User: What chemical problem does a binder face on the carrier domain of nonribosomal peptide synthetase 4 from Gibberella zeae?

Model: The site mixes hydrophobic helical side chains with charged and polar neighbours and flanking loops. A binder has to cover the greasy part without burying polar groups that lack a partner. The structures and effects described here come from computation, not experiment.

User: I have a target and a starting nanobody.

Target: TDTTFVGQLLRKIWASVLRIPDESKLSGRSFISLGGDSIMAMQVMSRCRDHSIQLTMRDIMSGKSISDLVTLIEKEG

Nanobody: EVQLVESGGGLVQPGGSLRLSCAASGFTVRTYFVAWFRQAPGKEREGVSGILAEYDLTYYADSVKGRFTISSDNAKNTVYLQMNSLRPEDTAVYYCARLKGSRYEYDNPKNYDYWGKGTLVTVSS

Here is the predicted structure of the unmutated complex.
């Protein structure tokens, strides 16, 4: 829904791990297309878990955008 | 044990200012989304503002944007709500609460697992 922080939080986590401070550059892009690798994905997983967000390596490396991942997370919850 | 203690409420004239404090114990405010709710007599509790300090994420209800500012002092484990340009319709008991986790809807009171007892703000001419 529009009333969660999941999307905003994921953008902050991706920006931090990928070292891309301008969050507008993340829109519509996949983690891999932004230069993300499996080591970075593990960092994303760890930070997400700290906030009760469960994402797998497959989820992050699958070509999904943040919007796609938010949809996935909200179905789980 | 997790506790949230609000302070700073009082009587103020329209256009005035108040600063509310939410002192937390039993958890670190930096890593949780902590929010202010308010409840006027005869109305449902509604979300006002919230903050997740770790990632500098803030939320403001449309009715308070530009007038209220949320902040945290992580060293004091305290969240603040600076309320400026107060109006009579801001009159309510203000509560501080902790969201269960960042995946939950922040405007739904049922998603908060710990609540303070509240502090009364009265805005009256």
């Amino acid at each position: 829904t529009d009333t969660t922080f999941v999307g905003q939080l994921l953008r902050k986590i991706w920006a931090s791990v990928l070292r891309i401070p301008d969050e507008s550059k993340l829109s519509g892009r996949s983690f891999i297309s932004l230069g993300g690798d499996s080591i970075m994905a593990m960092q994303v997983m760890s930070r997400c878990r700290d906030h009760s967000i469960q994402l797998t390596m497959r989820d992050i490396m699958s070509g999904k955008s943040i919007s796609d991942l938010v949809t996935l997370i909200e179905k789980e919850g | 044990e997790v506790q949230l203690v609000e302070s700073g409420g009082g009587l103020v004239q329209p256009g005035g200012s108040l600063r509310l404090s939410c002192a937390a114990s039993g958890f670190t405010v930096r890593t949780y989304f902590v929010a202010w709710f308010r409840q006027a007599p005869g109305k449902e509790r509604e979300g006002v503002s919230g903050i997740l300090a770790e990632y500098d994420l803030t939320y403001y209800a449309d009715s308070v944007k530009g007038r209220f500012t949320i902040s945290s002092d992580n060293a004091k484990n305290t969240v603040y709500l600076q309320m400026n340009s107060l109006r009579p319709e801001d009159t309510a008991v203000y509560y501080c609460a902790r969201l269960k986790g960042s995946r939950y809807e922040y405007d739904n009171p049922k998603n908060y697992d710990y609540w303070g007892k509240g502090t009364l703000v009265t805005v009256s001419s």

How do they meet?

Model: Numbering runs sequentially along each chain, without an antibody scheme. The binder's CDR2 lies against target Gln8, Leu9, Lys12, Ile13 and His51, while CDR3 reaches target residues 1 to 5 and the region around Ser52. Binder Phe33, Tyr59 and Tyr106 converge on target Phe5. Each variant is compared with the parent, the best design up to that point.

User: What does Gly101→Arg/Arg103→Tyr/Tyr106→Ala in CDR3 do?

Model: It is predicted to be neutral, so the parent stays. Binder Arg103 originally meets target Ser52 and the Ile73 backbone, and Tyr106 covers target Thr3, Thr4 and Phe5. The variant has no reliable placement, so contacts cannot explain the tie.

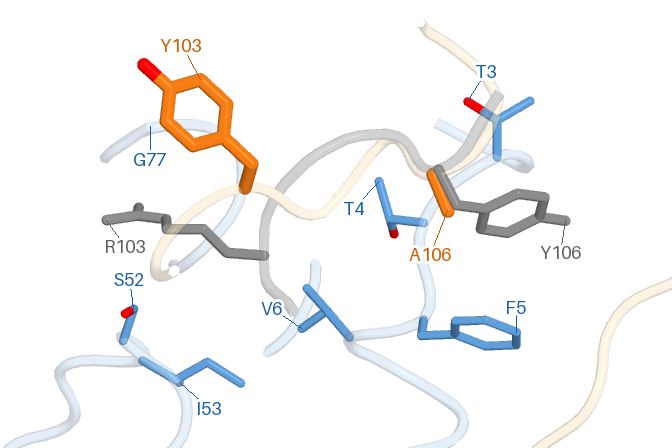
Arg103→Tyr/Tyr106→Ala overlaid on the parent's pose near target Thr3, Phe5 and Ser52, with old side chains gray, new ones orange and target residues blue. Dashes in these pictures mark polar contacts in a single prediction; the description keeps to bonds found in a majority of the models.

User: And Tyr55→Trp/Gly101→Arg/Tyr104→His?

Model: This is expected to enhance affinity greatly, and it becomes the parent. In CDR2, Trp55 keeps the tyrosine's contacts with target Leu9, Lys12 and Ile13, extends to Ser16 and Arg47, and hydrogen-bonds to His51. The binder's Arg101 backbone bonds to target Ser52, which glycine only grazed. His104, replacing a barely engaged tyrosine, rests against target Phe5, Val6 and Ile53 and bonds to the His51 backbone.

The pose shifts, and binder Glu54 and Ser102 lose their bonds to target His51. Broader coverage plausibly outweighs that, though no single substitution can take the credit here.

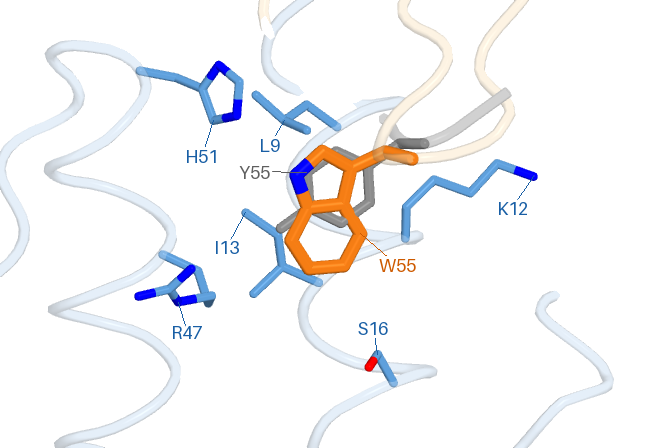
Tyr55→Trp beside target Leu9, Lys12, Ile13, Ser16, Arg47 and His51.

User: How does Leu57→Thr in CDR2 fare?

Model: It comes out far behind in the prediction. Binder Leu57 lies against target Phe5, Gln8 and Leu9, whereas the threonine variant finds no dependable pose. A shorter, more polar side chain probably covers this hydrophobic patch poorly.

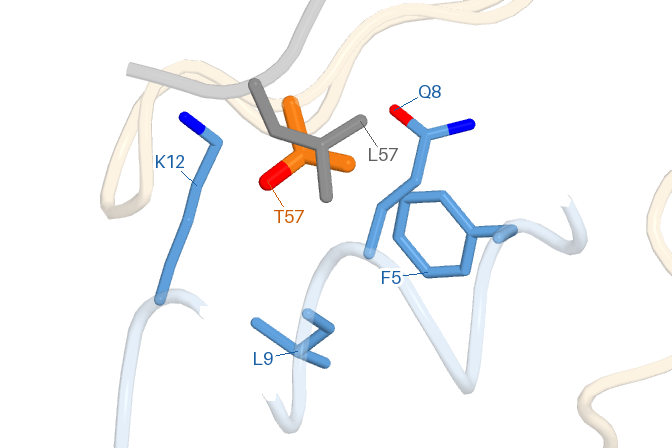
Leu57→Thr with target Phe5, Gln8, Leu9 and Lys12.

User: What about Leu52→Ile, in the same loop?

Model: The prediction is essentially unchanged, and leucine stays. Either isomer touches target Phe5 and His51, suggesting that a medium aliphatic group suffices. New backbone bonds from binder His104 and Tyr106 to target residues 3 to 5 bring no net gain.

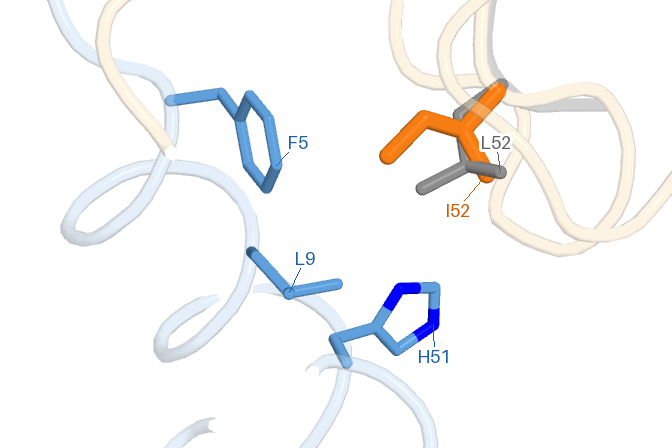
Leu52→Ile near target Phe5, Leu9 and His51.

User: What happens with Leu57→Tyr/Thr58→Asn/Leu99→His?

Model: The variant is predicted to bind much more weakly. In the parent, binder Thr58 only brushes target Gln8, and Leu99 in CDR3 has no consistent partner. Replacing Leu57, which sits on target Phe5, Gln8 and Leu9, is the natural suspect, but three changes and an uncertain pose leave the cause open.

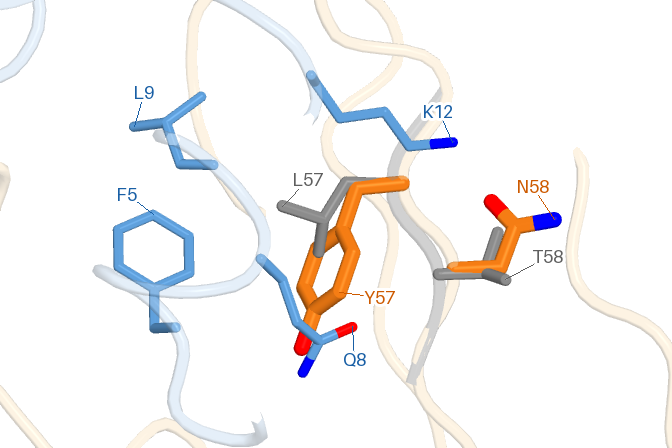
Leu57→Tyr/Thr58→Asn overlaid on the parent's pose by target Phe5, Gln8, Leu9 and Lys12.

User: What does Tyr106→Trp in CDR3 do?

Model: It is predicted to be beneficial and is carried forward. Binder Tyr106 touches target Phe5, yet the tryptophan has no persistent contact in this model. Instead, binder Tyr59 settles against target Phe5 and Gln8 and hydrogen-bonds to Gln8, while Trp55 loses its bond to target His51 and His104 leaves target Ile53. The benefit may be indirect, with the larger ring adjusting how the loops sit.

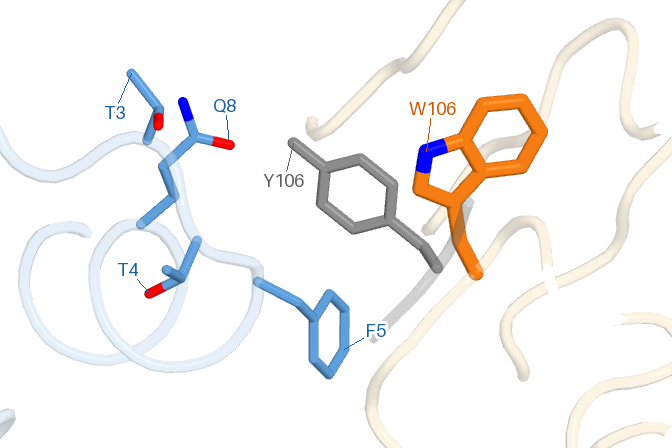
Tyr106→Trp near target Thr3, Thr4, Phe5 and Gln8.

User: And Leu52→Phe?

Model: That is expected to reduce affinity, so leucine remains. The ring keeps target Phe5 and His51 and adds Leu9, but binder Trp55 loses target Ser16 while regaining its His51 bond. Since isoleucine is tolerated, the extra bulk may be nudging Trp55 aside.

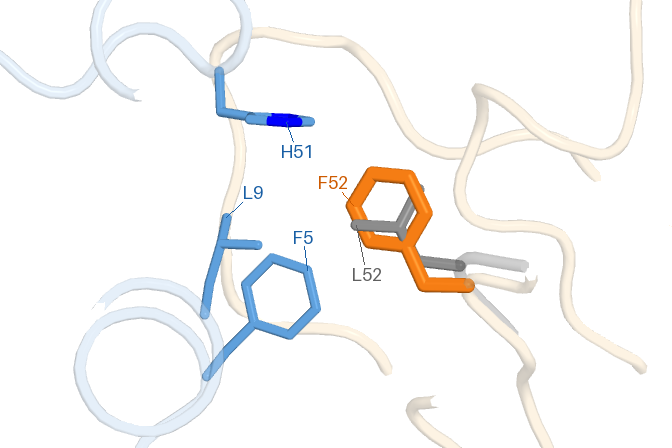
Leu52→Phe among target Phe5, Leu9 and His51.

User: How does Tyr59→His in CDR2 compare?

Model: It comes out level in the prediction, and tyrosine is kept. Histidine reproduces both the packing against target Phe5 and Gln8 and the hydrogen bond to Gln8. Either ring with a polar group seems able to do this job.

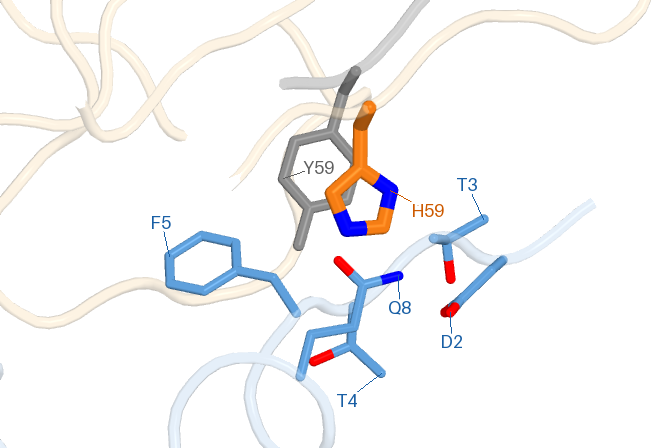
Tyr59→His beside target Thr4, Phe5 and Gln8.

User: What about Thr31→His/Trp55→Tyr/Leu57→Tyr?

Model: The combination is predicted to be strongly deleterious. Thr31 in CDR1 hardly reaches target His51, but binder Trp55 and Leu57 together cover the target helix from Gln8 to Ser16. Disturbing both could explain why no convincing pose emerges, although their effects cannot be separated.

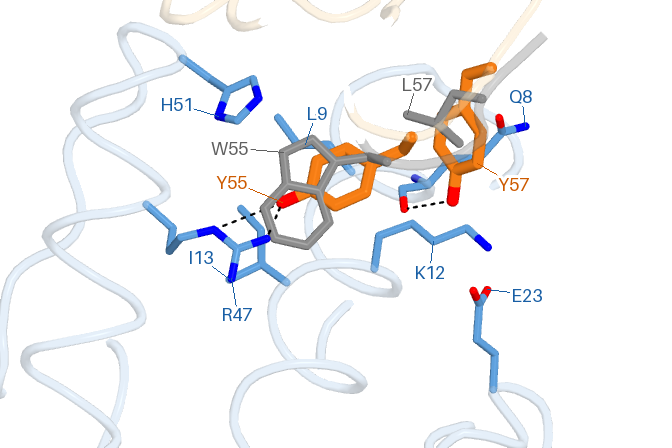
Trp55→Tyr/Leu57→Tyr with target Gln8, Leu9, Lys12, Ile13, Arg47 and His51.

User: What does His104→Ile do?

Model: A large reduction in affinity is expected. Binder His104 both contacts target Phe5 and Val6 and hydrogen-bonds to the target His51 backbone. Isoleucine offers a hydrophobic surface but no side-chain hydrogen bond, which may be why the variant cannot be placed with confidence.

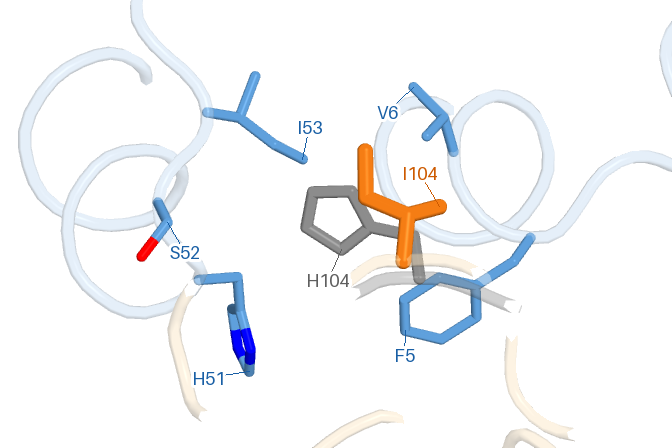
His104→Ile near target Phe5, Val6, His51 and Ile53.

User: And the reversion Arg101→Gly?

Model: It falls far behind in the prediction, which shows that arginine matters in this parent. The backbone bond to target Ser52 disappears, and binder His104 loses target Phe5 and the His51 backbone. Because the bond at 101 uses the main chain, arginine may help by shaping CDR3, which flexible glycine would do poorly.

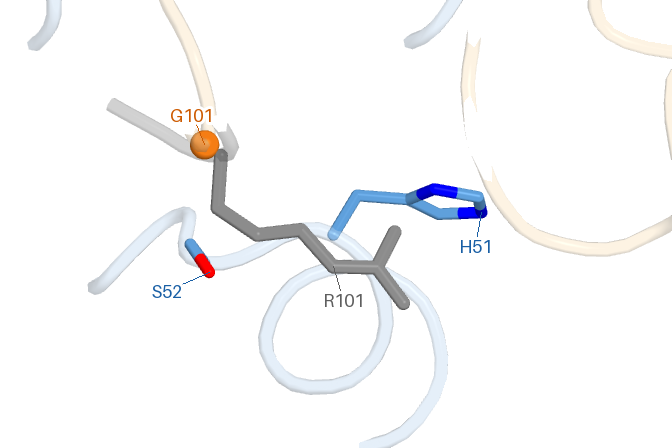
Arg101→Gly by target His51 and Ser52, with the old binder overlaid on the new pose.

User: How does His104→Lys fare?

Model: Much weaker binding is predicted. Lysine only skims target Phe5 and Glu74, giving up the histidine's packing and its bond to the target His51 backbone. It can donate hydrogen bonds, but a flexible charged chain apparently cannot stand in for the compact ring.

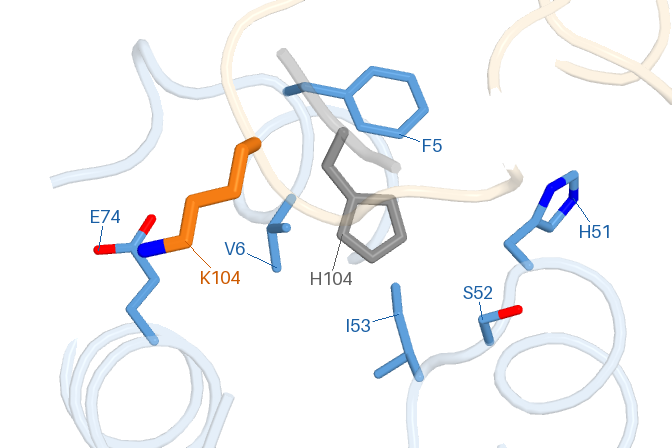
His104→Lys with target Phe5, Val6, His51 and Glu74.

User: What happens with Leu57→Ile?

Model: The variant is predicted to bind more tightly and becomes the parent. Both isomers touch target Gln8, Leu9 and Lys12, so the visible changes lie elsewhere. Binder Tyr59 gains a bond to the target Thr4 backbone, Leu99 takes up contact with target Phe5 as Leu52 lets go, and His104 bonds backbone to backbone with Phe5. Isoleucine's branching may seat the binder better, though threonine's result suggests that hydrophobic bulk is needed too.

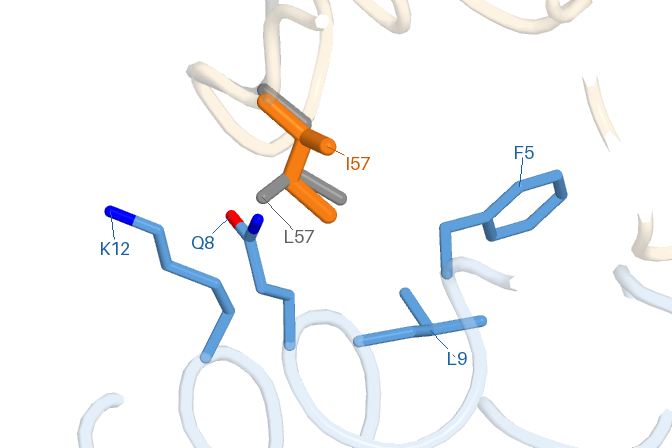
Leu57→Ile against target Phe5, Gln8, Leu9 and Lys12.

User: What about Phe33→His in CDR1?

Model: It is predicted to be highly deleterious. Histidine still touches target Phe5, while binder Glu105 loses target Thr3. The contacts explain little, but a smaller, polar ring is plausibly a poorer partner for a phenyl group.

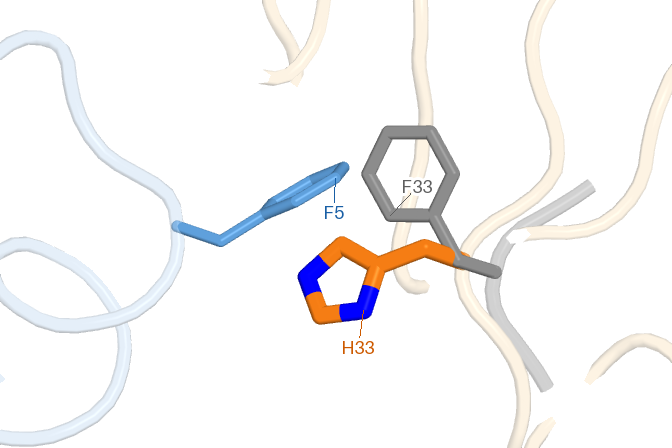
Phe33→His next to target Phe5.

User: And Phe33→Trp?

Model: This is predicted to be neutral, so phenylalanine stays. Tryptophan also meets target Phe5, and binder Tyr59 trades its bond to target Gln8 for contact with Asp2. The position seems to accept a larger ring that remains mostly hydrophobic.

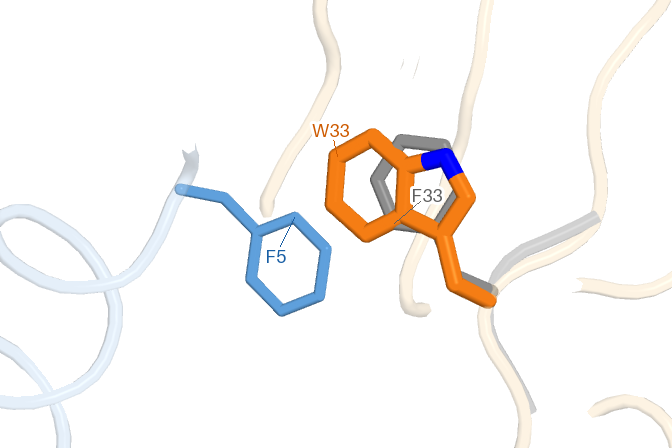
Phe33→Trp next to target Phe5.

User: How does Phe33→Asn/Ile57→Leu/Arg101→Asn compare?

Model: It is expected to reduce affinity sharply. Binder residues 33 and 57 keep their partners, but Asn101 merely touches target Ser52 without the backbone bond. Binder His104 loses its hold on target Phe5, and Tyr59 its bond to target Gln8. All three positions are sensitive individually, so the blame cannot be assigned to one.

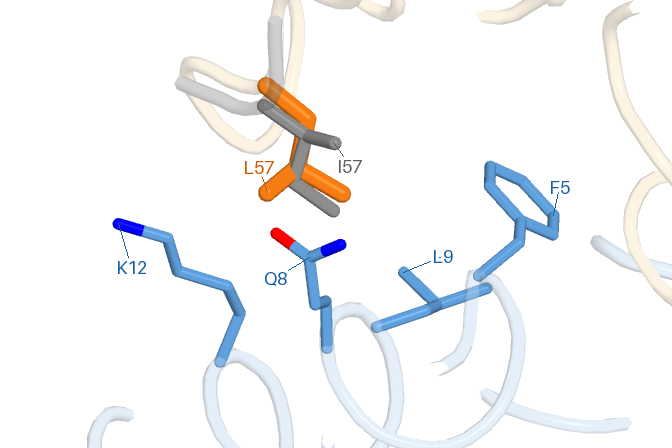
Ile57→Leu, one of the three substitutions, with target Phe5, Gln8, Leu9 and Lys12.

User: What does Ile57→Leu/Arg103→Lys/Trp106→Phe do?

Model: It comes out a long way behind in the prediction. In this parent, binder Trp106 rests on target Thr3 and shares a backbone bond with it, whereas Phe106 contacts target Phe5 instead. Leu57 shifts from target Lys12 toward Phe5, and residue 103 is scarcely engaged either way. Binder Tyr59 loses target Phe5 and both its hydrogen bonds, a likely cost of the combined changes.

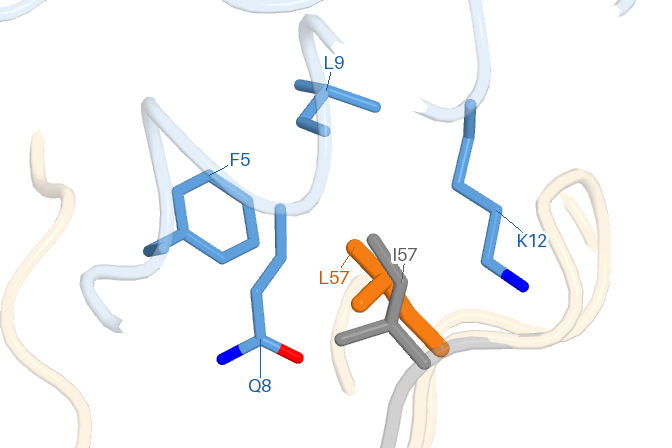
Ile57→Leu, one of the three substitutions, beside target Phe5, Gln8, Leu9 and Lys12.

User: And Glu105→Ser in CDR3?

Model: The variant is predicted to bind far more weakly. Serine hydrogen-bonds to target Thr3, where glutamate simply packs, but binder Arg101 loses its bond to target Ser52 and His104 loses target Phe5. Binder Glu54 also comes close to the like-charged target Asp50. One new bond apparently cannot pay for these rearrangements.

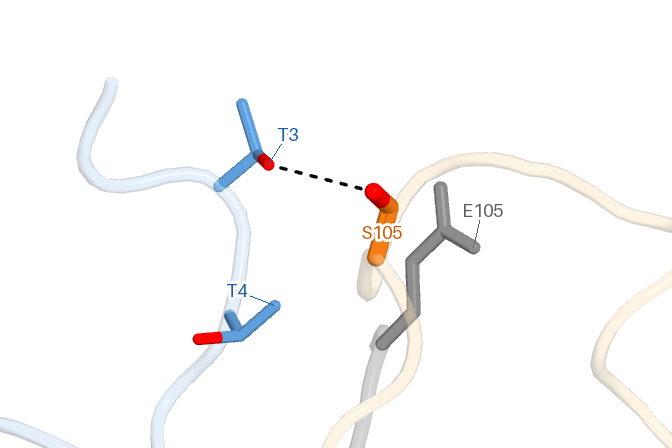
Glu105→Ser near target Thr3 and Thr4.

User: What about His104→Asn?

Model: It is predicted to be severely deleterious. Asparagine hydrogen-bonds to target Thr4, Glu74 and the backbone of Phe5 and Val6, but abandons Ile53 and the His51 backbone. Binder Arg101 and Trp106 lose their bonds to target Ser52 and Thr3. The amide seems to draw CDR3 into a less favorable arrangement, despite its many polar partners.

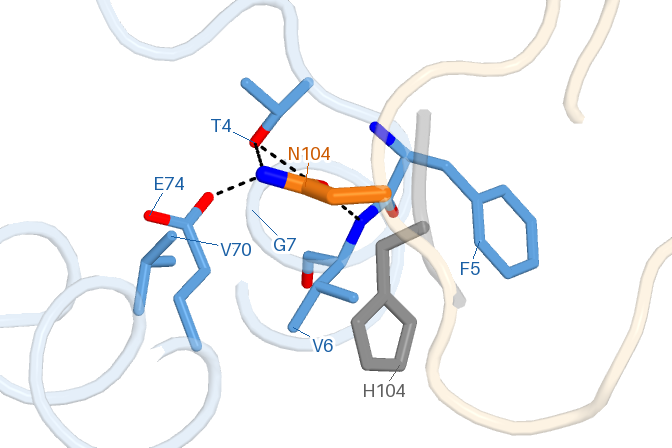
His104→Asn near target Thr4, Phe5, Val6 and Glu74, with the old binder overlaid on the new pose.

User: Which design is best overall?

Model: The one carrying Tyr55→Trp/Leu57→Ile/Gly101→Arg/Tyr104→His/Tyr106→Trp. It is predicted to bind much more tightly than the starting nanobody, with a confidently modelled interface that includes a salt bridge from binder Glu54 to target Arg47.

Its sequence is: EVQLVESGGGLVQPGGSLRLSCAASGFTVRTYFVAWFRQAPGKEREGVSGILAEWDITYYADSVKGRFTISSDNAKNTVYLQMNSLRPEDTAVYYCARLKRSRHEWDNPKNYDYWGKGTLVTVSS

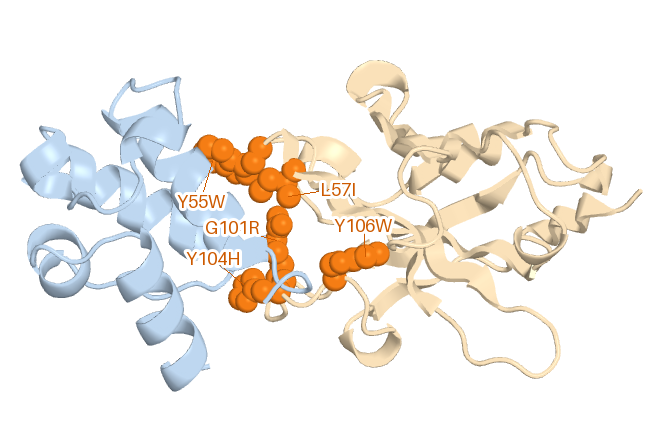
The whole final complex, with the target pale blue, the binder pale orange and side chains that differ from the start as orange spheres.

User: So what does this target want from a binder?

Model: The predictions favor surrounding target Phe5 and covering the helix that follows it. On the binder, that means a large hydrophobic ring at 33, phenylalanine or tryptophan, and a ring at 59, tyrosine or histidine, that can bond to target Gln8. Isoleucine is preferred at 57, and leucine or isoleucine at 52. Trp55 spans target Leu9 to Ser16 and reaches Arg47, although its contribution is never isolated.

In CDR3, the predictions favor His104, whose ring combines packing with a bond to the target His51 backbone. They also favor Arg101 by target Ser52, and Glu105 and Trp106 by target Thr3.

They argue against histidine at 33, phenylalanine at 52, threonine at 57, glycine at 101, serine at 105, and isoleucine, lysine or asparagine at 104. Above all, they discourage adding a hydrogen bond at the expense of the arrangement that holds CDR3 against target Phe5 and Ser52.